Engineer: The target is a thioredoxin family protein from Cryobacterium: MTRIILLTQASCVSCEQAKIALARLALEFPLEVEEIPLGSETGRALALRHAVAFAPGVLVDGALFSYGRLPEKKLRHQLSQLVKMTGAARIGASE

The starting binder is this nanobody, numbered sequentially along its chain: QVQLVESGGGLVQPGRSLRLSCAASGYDISRYLTAWYRQAPGKQRELVASISTDGSTYYADSVKGRFTISRDNGKNTVYLQMNSLKPEDTAVYYCNVATTKYWGQGTQVTVSS

Here is the predicted structure of the unmutated complex.
């Protein structure tokens, strides 16, 4: 299961687009999506730590993936690669 | 650990209404994006509506103006009010509060004369 943190602001079109994209991706991958307001104490700390300049901030398993928007195709590709790597490691010698 | 229980489906005539409920346990829906999905026979599961923690909502074009997603944080429950139901709304409806890799059994909605 992949843990996503979405750092958000009010009146943010790109944040709304990111929420829609994550709801679509949840059909394909087991995701945990926590929303944290950038204005909160936790949100400001995460933004500082990861150098998030603009909402939305997108963290994937604790690492910065993007900010300012969520590139849905890029995230889908990364999530697909994680599934392939886990499957290949488990099975072993298959080519 | 997280559990989601969908309920409120049934057989109804076109033009009638149903209200679906999704009762969550094991986590606090006020912290997570929640969405309703549906899957009609022979089709892929599709996003119907979502509600974020700040109350902002999204609706698929096919249901906009007829369906309303809402939540009650005190009951840890998400709802889908479905008005003006059409035969094309016939599907199994699932909720997902983005913290589980497992889908429940869903609740069947059948709209037929």
């Amino acid at each position: 299961m992949t843990r996503i943190i979405l750092l958000t602001q009010a009146s943010c079109v790109s944040c709304e687009q990111a929420k829609i994209a994550l709801a679509r991706l949840a059909l394909e991958f087991p995701l945990e999506v926590e929303e944290i307001p950038l204005g909160s104490e936790t949100g400001r700390a995460l933004a500082l730590r990861h150098a998030v300049a603009f909402a939305p901030g997108v963290l994937v398993d604790g690492a910065l993936f993007s900010y300012g928007r969520l590139p849905e195709k890029k995230l889908r590709h990364q999530l697909s690669q994680l599934v392939k790597m886990t499957g290949a490691a488990r099975i072993g010698a298959s080519e | 650990q997280v559990q989601l229980v969908e309920s409120g489906g049934g057989l109804v005539q076109p033009g009638r209404s149903l209200r679906l409920s999704c009762a969550a346990s094991g986590y606090d829906i006020s912290r997570y994006l929640t969405a309703w999905y549906r899957q009609a026979p022979g089709k892929q599961r599709e996003l119907v509506a979502s509600i974020s923690t700040d109350g902002s909502t999204y609706y698929a074009d096919s249901v906009k103006g007829r369906f309303t997603i809402s939540r009650d944080n005190g009951k840890n429950t998400v709802y889908l009010q479905m008005n003006s139901l059409k035969p094309e709304d016939t599907a199994v409806y699932y909720c997902n509060v983005a913290t589980t890799k497992y889908w429940g059994q869903g609740t069947q909605v059948t709209v037929s004369s």

The structures and binding effects we discuss are all computed, not measured.

In the binder, Leu33 in CDR1 rests on target Lys19 and Ala23, while Ser52 in CDR2 packs against that lysine and hydrogen-bonds to it. If we change Leu33 to Trp and Ser52 to Gly, do we lose affinity?

Analyst: Yes, predicted affinity falls, and no reliable pose emerges. The indole may crowd the target helix, and glycine has no hydroxyl to offer the lysine, but this mutant cannot separate the two effects.

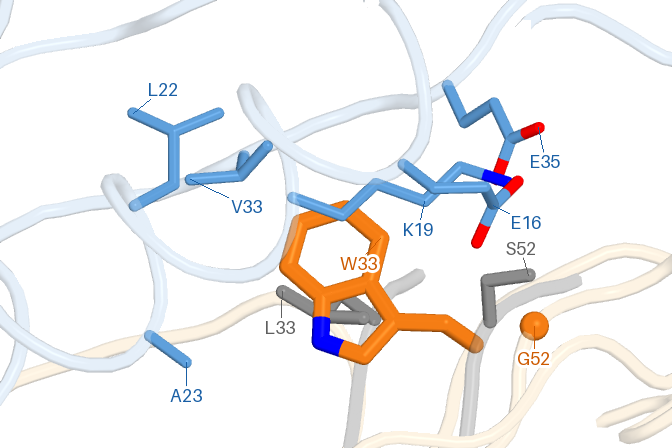
Leu33 to Trp and Ser52 to Gly near target Lys19, Ala23 and Glu35, with old side chains gray, new ones orange and target residues blue. In every panel, a dashed line is a polar contact in that particular model; some don't hold up in repeat predictions, and the text doesn't count them.

Engineer: Tyr32 in CDR1 lies along target strand residues Glu32, Val33 and Glu34, hydrogen-bonding to Glu32. Thr100 in CDR3 only grazes target Met1 and Leu31. Would Tyr32 to Gln with Thr100 to Phe make the binder bind any differently?

Analyst: Yes, more weakly in the prediction, with its placement uncertain. Losing the ring against the strand could matter, as could adding bulk to CDR3.

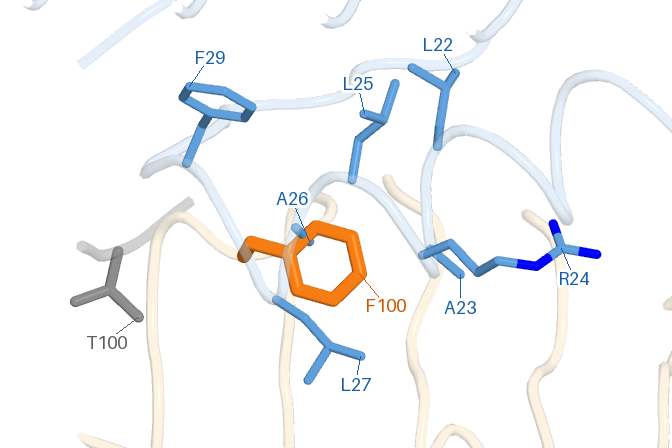
Thr100 to Phe, overlaid on the parent's pose, near target Leu22, Ala26 and Leu27.

Engineer: Ser56 in CDR2 hydrogen-bonds to target Glu16 and Lys19. Tell me whether Ser56 to Gly affects binding.

Analyst: It seems to: modelled binding weakens, and the pose becomes doubtful. Glycine removes the hydroxyl and may also loosen the loop. The starting design remains the parent.

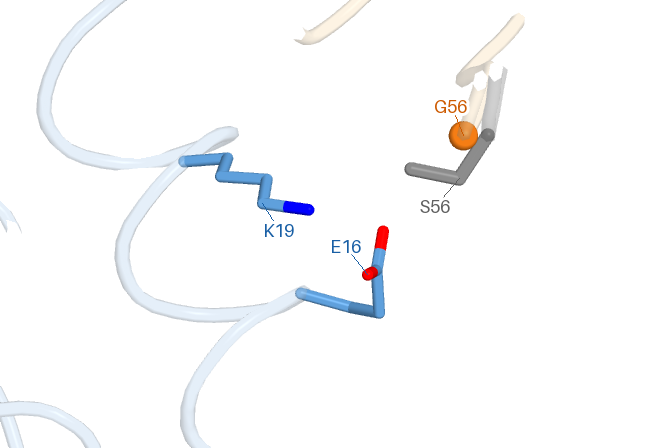
Ser56 to Gly beside target Glu16 and Lys19.

Engineer: Ser50 in CDR2 has no consistent contact with the target. If we change Ser50 to Ile, do we lose affinity?

Analyst: No, we gain a great deal of predicted affinity. Isoleucine packs against Ile20 and Ala23 on the target helix, while binder Leu33 gives up its contact with Ala23. A branched hydrocarbon probably covers a nonpolar patch that the small, polar serine left open. This mutant becomes the parent.

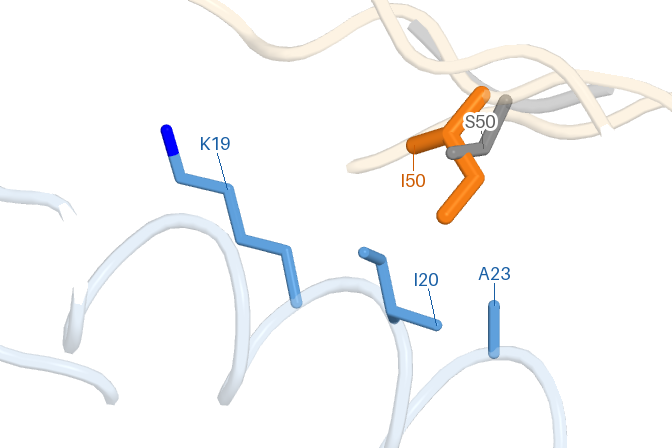
Ser50 to Ile with target Lys19, Ile20 and Ala23.

Engineer: Binder Leu33 now sits against target Lys19 and Glu35. Would Leu33 to Ala change how strongly it binds?

Analyst: Yes, it is expected to bind far more weakly, and no convincing pose remains. Lysine and glutamate have hydrocarbon stems beneath their charged tips, and a methyl group is probably too short to reach them.

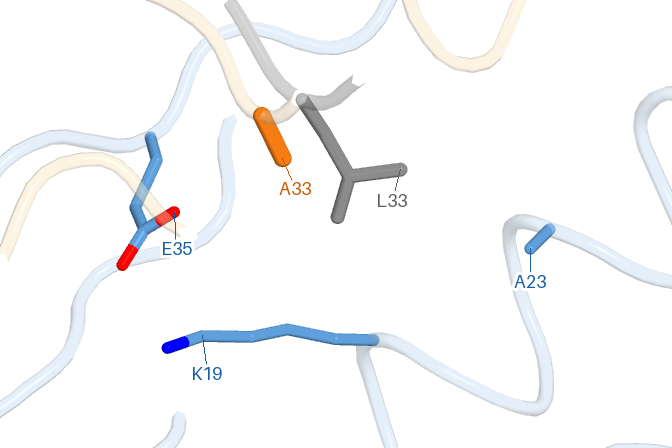
Leu33 to Ala near target Lys19, Ala23 and Glu35.

Engineer: Ser52 still packs on and hydrogen-bonds to target Lys19, and Thr99 in CDR3 brushes target residues Leu31 to Val33. Tell me whether Ser52 to Asn with Thr99 to Val affects binding.

Analyst: It seems to: predicted binding drops sharply, without a dependable pose. Asparagine may fit poorly beside the lysine, and valine replaces a hydroxyl with a methyl. Either could be responsible.

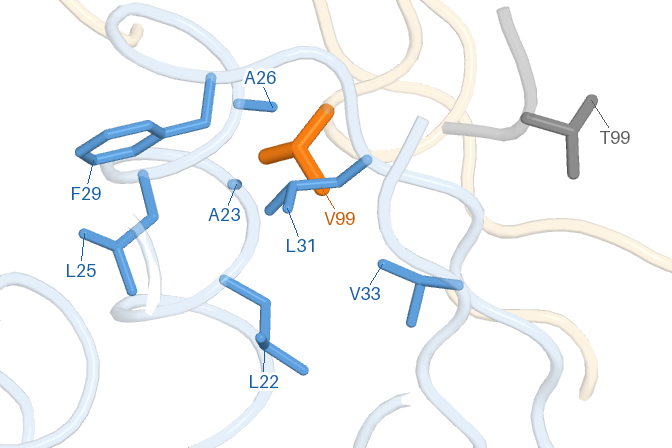
Thr99 to Val, overlaid on the parent's pose, near target Leu22, Leu31 and Val33.

Engineer: Leu33 contacts target Lys19 and Glu35, and Tyr58 in CDR2 leans on target Ile20. If we change Leu33 to Asn and Tyr58 to Arg, do we lose affinity?

Analyst: Yes, computed affinity falls steeply, and the binder has no clear placement. Both mutations put strongly polar groups where the parent packs against hydrocarbon, a plausible cost that I cannot divide between them.

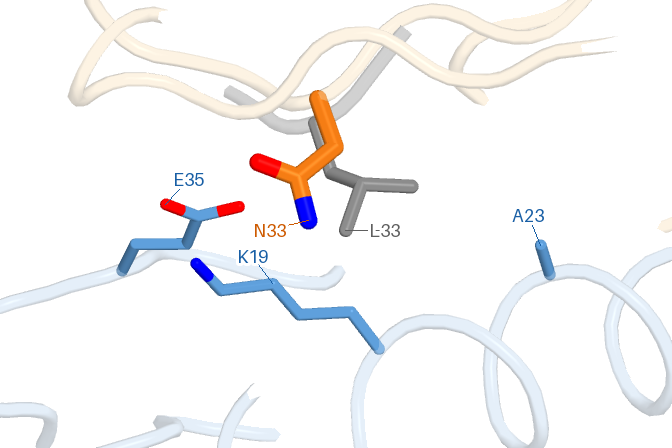
Leu33 to Asn, overlaid on the parent's pose, near target Lys19, Ala23 and Glu35.

Engineer: Take that same leucine, between target Lys19 and Glu35. Would Leu33 to Trp alone bind differently from the parent?

Analyst: Yes, more weakly, according to the model. Tryptophan lies against target Lys19, Leu22 and Ala23, all on the helix, and leaves Glu35. It touches more residues, but its broad double ring may suit the space less well.

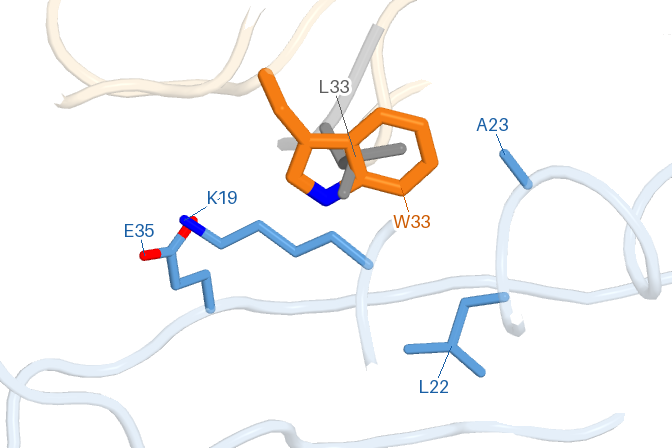
Leu33 to Trp with target Lys19, Leu22, Ala23 and Glu35.

Engineer: Thr99 makes only glancing contact with target Leu31, Glu32 and Val33. Tell me whether Thr99 to Ser by itself affects binding.

Analyst: It seems to: predicted binding improves. Serine packs against target Val33, and its backbone hydrogen-bonds to the backbone of target Leu31. Shedding a methyl probably lets CDR3 settle closer to the strand. Ser99 joins Ile50 in the parent.

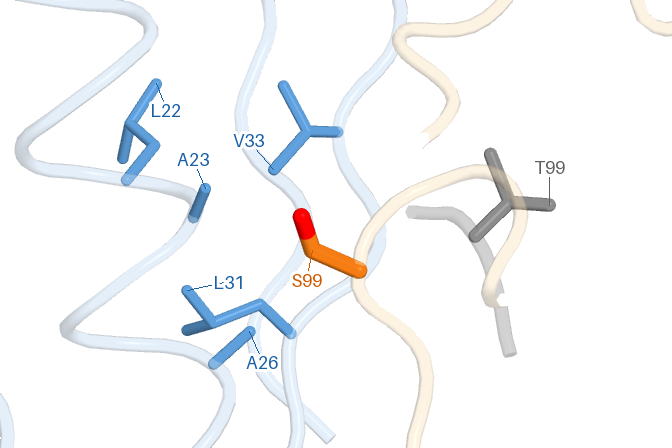
Thr99 to Ser, with the old binder overlaid on the new pose, near target Leu22, Leu31 and Val33.

Engineer: In this parent, Leu33 packs against just target Lys19. If we change Leu33 to Phe, do we lose affinity?

Analyst: Yes, modelled affinity declines. The ring contacts target Val33 instead of Lys19, and binder Ser56 loses its hydrogen bond to that lysine. Trading contact with the helix for contact with the strand apparently does not pay.

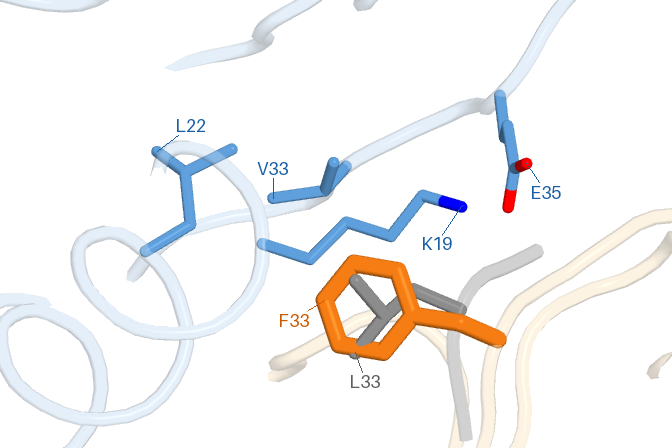
Leu33 to Phe with target Lys19, Val33 and Glu35.

Engineer: Ala98 in CDR3 forms a backbone hydrogen bond with the backbone of target Val33. Would Ala98 to Asp alter binding?

Analyst: Yes, the prediction is much weaker binding, with no trustworthy pose. Aspartate could in principle make the same backbone bond, so I suspect its side chain, which brings negative charge close to nonpolar Val33 and acidic Glu32 on the target.

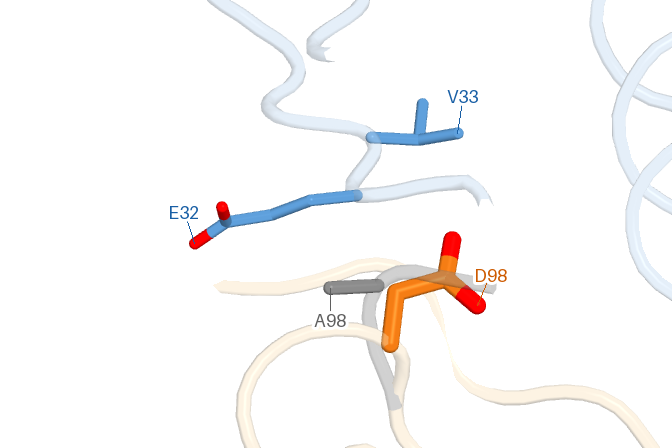
Ala98 to Asp beside target Glu32 and Val33.

Engineer: Tyr32 now packs against target Val33 and Glu34, and Lys101 in CDR3 against target Pro30 and Glu95. Tell me whether Tyr32 to Phe with Lys101 to Pro affects binding.

Analyst: It seems to: computed binding strengthens. Phenylalanine stays on target Glu34, and proline meets target Met1 and Pro30. Binder Arg31, Ser56 and Ser99 each lose a hydrogen bond, so the contacts explain the gain poorly. Proline may stiffen CDR3, but neither mutation can take the credit alone. Both are carried forward.

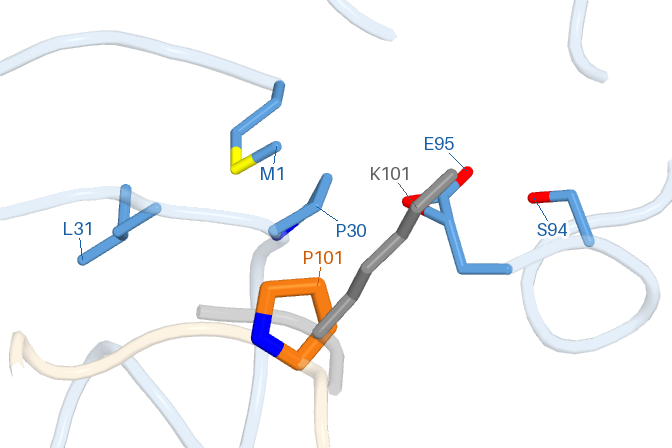
Lys101 to Pro with target Met1, Pro30 and Glu95.

Engineer: Pro101 rests against the target's loop residues Met1 and Pro30. If we change Pro101 to Phe, do we lose affinity?

Analyst: Yes, predicted affinity falls. Phenylalanine keeps both contacts, binder Ser56 and Thr100 gain hydrogen bonds, and binder Asp54 no longer sits near the like charge of target Glu35. None of that explains a loss, so proline's compact shape or restrained backbone may be what matters.

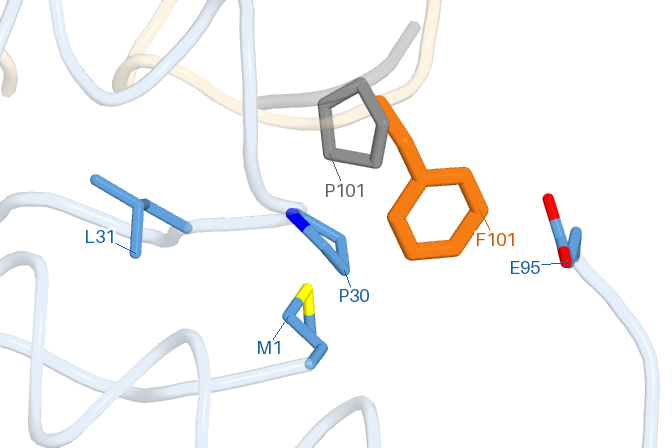
Pro101 to Phe with target Met1, Pro30 and Leu31.

Engineer: Starting again from proline on target Met1 and Pro30, would Pro101 to Tyr bind any differently?

Analyst: Yes, it too is expected to bind more weakly. Tyrosine touches only target Pro30. CDR1 gains backbone hydrogen bonds to the target strand, but binder Ser99 and Thr100 lose their packing on it. Both aromatic mutants fit the idea that proline holds CDR3 in a useful shape.

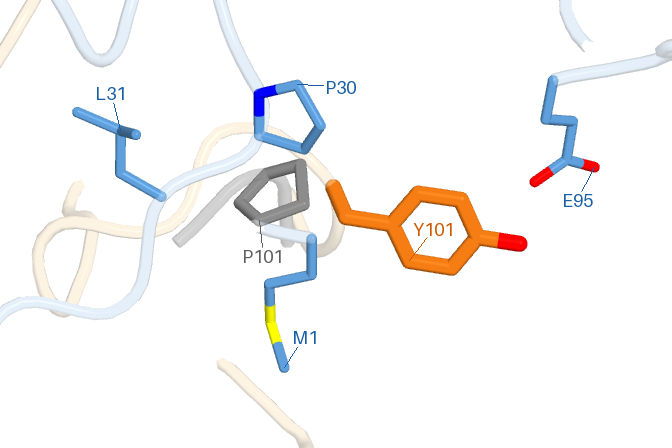
Pro101 to Tyr with target Met1, Pro30 and Leu31.

Engineer: Leu33 still packs against target Lys19. Tell me whether Leu33 to Tyr affects binding.

Analyst: It seems to: modelled binding improves. Tyrosine spans target Lys19, Val33 and Glu35, joining helix and strand, whereas tryptophan touched only the helix and phenylalanine only the strand. Binder Ser99 swaps packing on target Val33 for a hydrogen bond to the backbone of target Leu22, and binder Asp54 is no longer close to target Glu35. The ring's polar tip may suit these charged neighbours, though the other aromatics were tried in earlier parents. Tyr33 is kept.

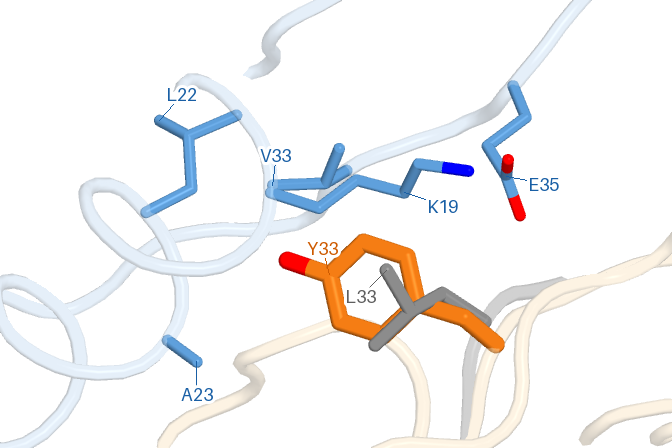
Leu33 to Tyr with target Lys19, Val33 and Glu35.

Engineer: Ile50 covers target Ile20 and Ala23, and Pro101 meets target Met1 and Pro30. If we change Ile50 to Ser and Pro101 to Ser, do we lose affinity?

Analyst: Yes, predicted affinity drops heavily, and the pose is unresolved. Reversing the earlier large gain at position 50 probably contributes, but the cost of losing proline is not isolated here.

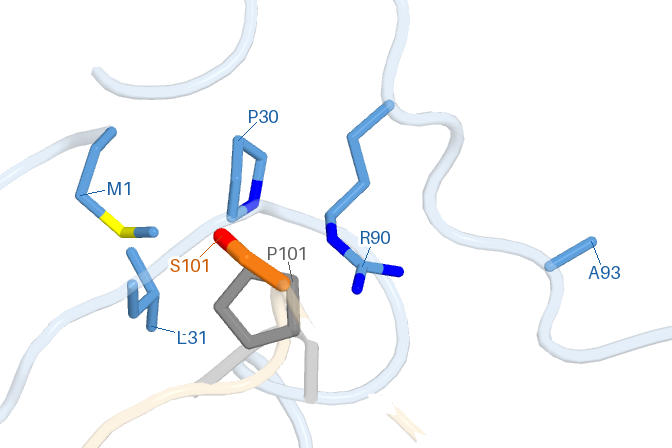
Pro101 to Ser near target Met1, Pro30 and Leu31.

Engineer: Phe32 lies against target Glu34. Would Phe32 to Lys leave the binder binding differently?

Analyst: Yes, far more weakly in the model. Lysine merely skims target Val33 and forms no salt bridge with the nearby glutamates. Binder Arg31 loses its salt bridge to target Glu34, and binder Tyr27 loses its packing and hydrogen bond with target Glu32. The ring probably helps position CDR1, which a flexible charged chain does less well.

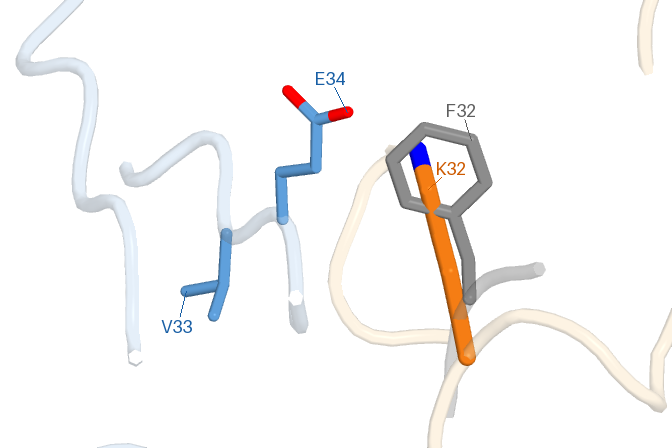
Phe32 to Lys beside target Val33 and Glu34.

Engineer: Which design comes out best overall?

Analyst: The one with Tyr32 to Phe, Leu33 to Tyr, Ser50 to Ile, Thr99 to Ser and Lys101 to Pro. It is predicted to bind far better than the start, with a confidently modelled interface: QVQLVESGGGLVQPGRSLRLSCAASGYDISRFYTAWYRQAPGKQRELVAIISTDGSTYYADSVKGRFTISRDNGKNTVYLQMNSLKPEDTAVYYCNVASTPYWGQGTQVTVSS

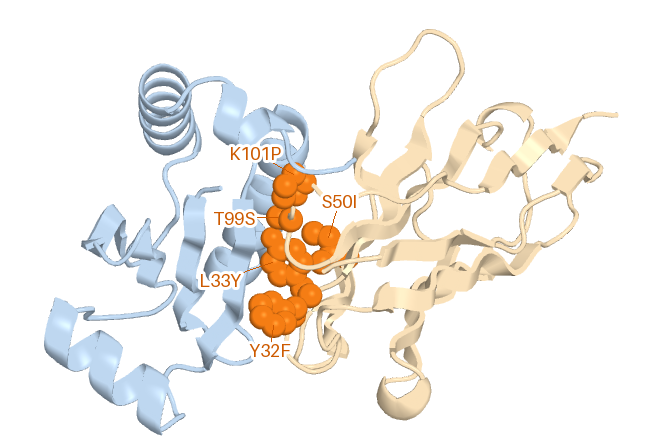
The whole final complex, with the target pale blue, the binder pale orange and side chains that differ from the start as orange spheres.

Engineer: What does this target want from a binder?

Analyst: The predictions favor covering its helix and neighbouring strand together. On the helix, the clearest preference is for hydrophobic Ile50 against target Ile20 and Ala23. Binder Tyr37, Arg45, Leu47, Tyr58 and Trp103 extend that packing as far as target Leu27, and Ser52 hydrogen-bonds to target Lys19. Tyr33 bridges helix and strand.

Along the strand, they favor a ring at binder position 32, with Tyr27, Arg31 and Thr53 engaging target Glu32, Glu34 and Glu35 respectively. In CDR3 they favor compact residues: Ala98 for backbone pairing, Ser99 for a close approach, and Pro101 against target Met1 and Pro30.

They disfavor alanine, phenylalanine or tryptophan at binder position 33, serine at 50, glycine at 56 and aromatics at 101. Charge needs particular care, since both Asp98 and Lys32 bring large predicted losses, even though lysine looks like a natural partner for this acidic strand.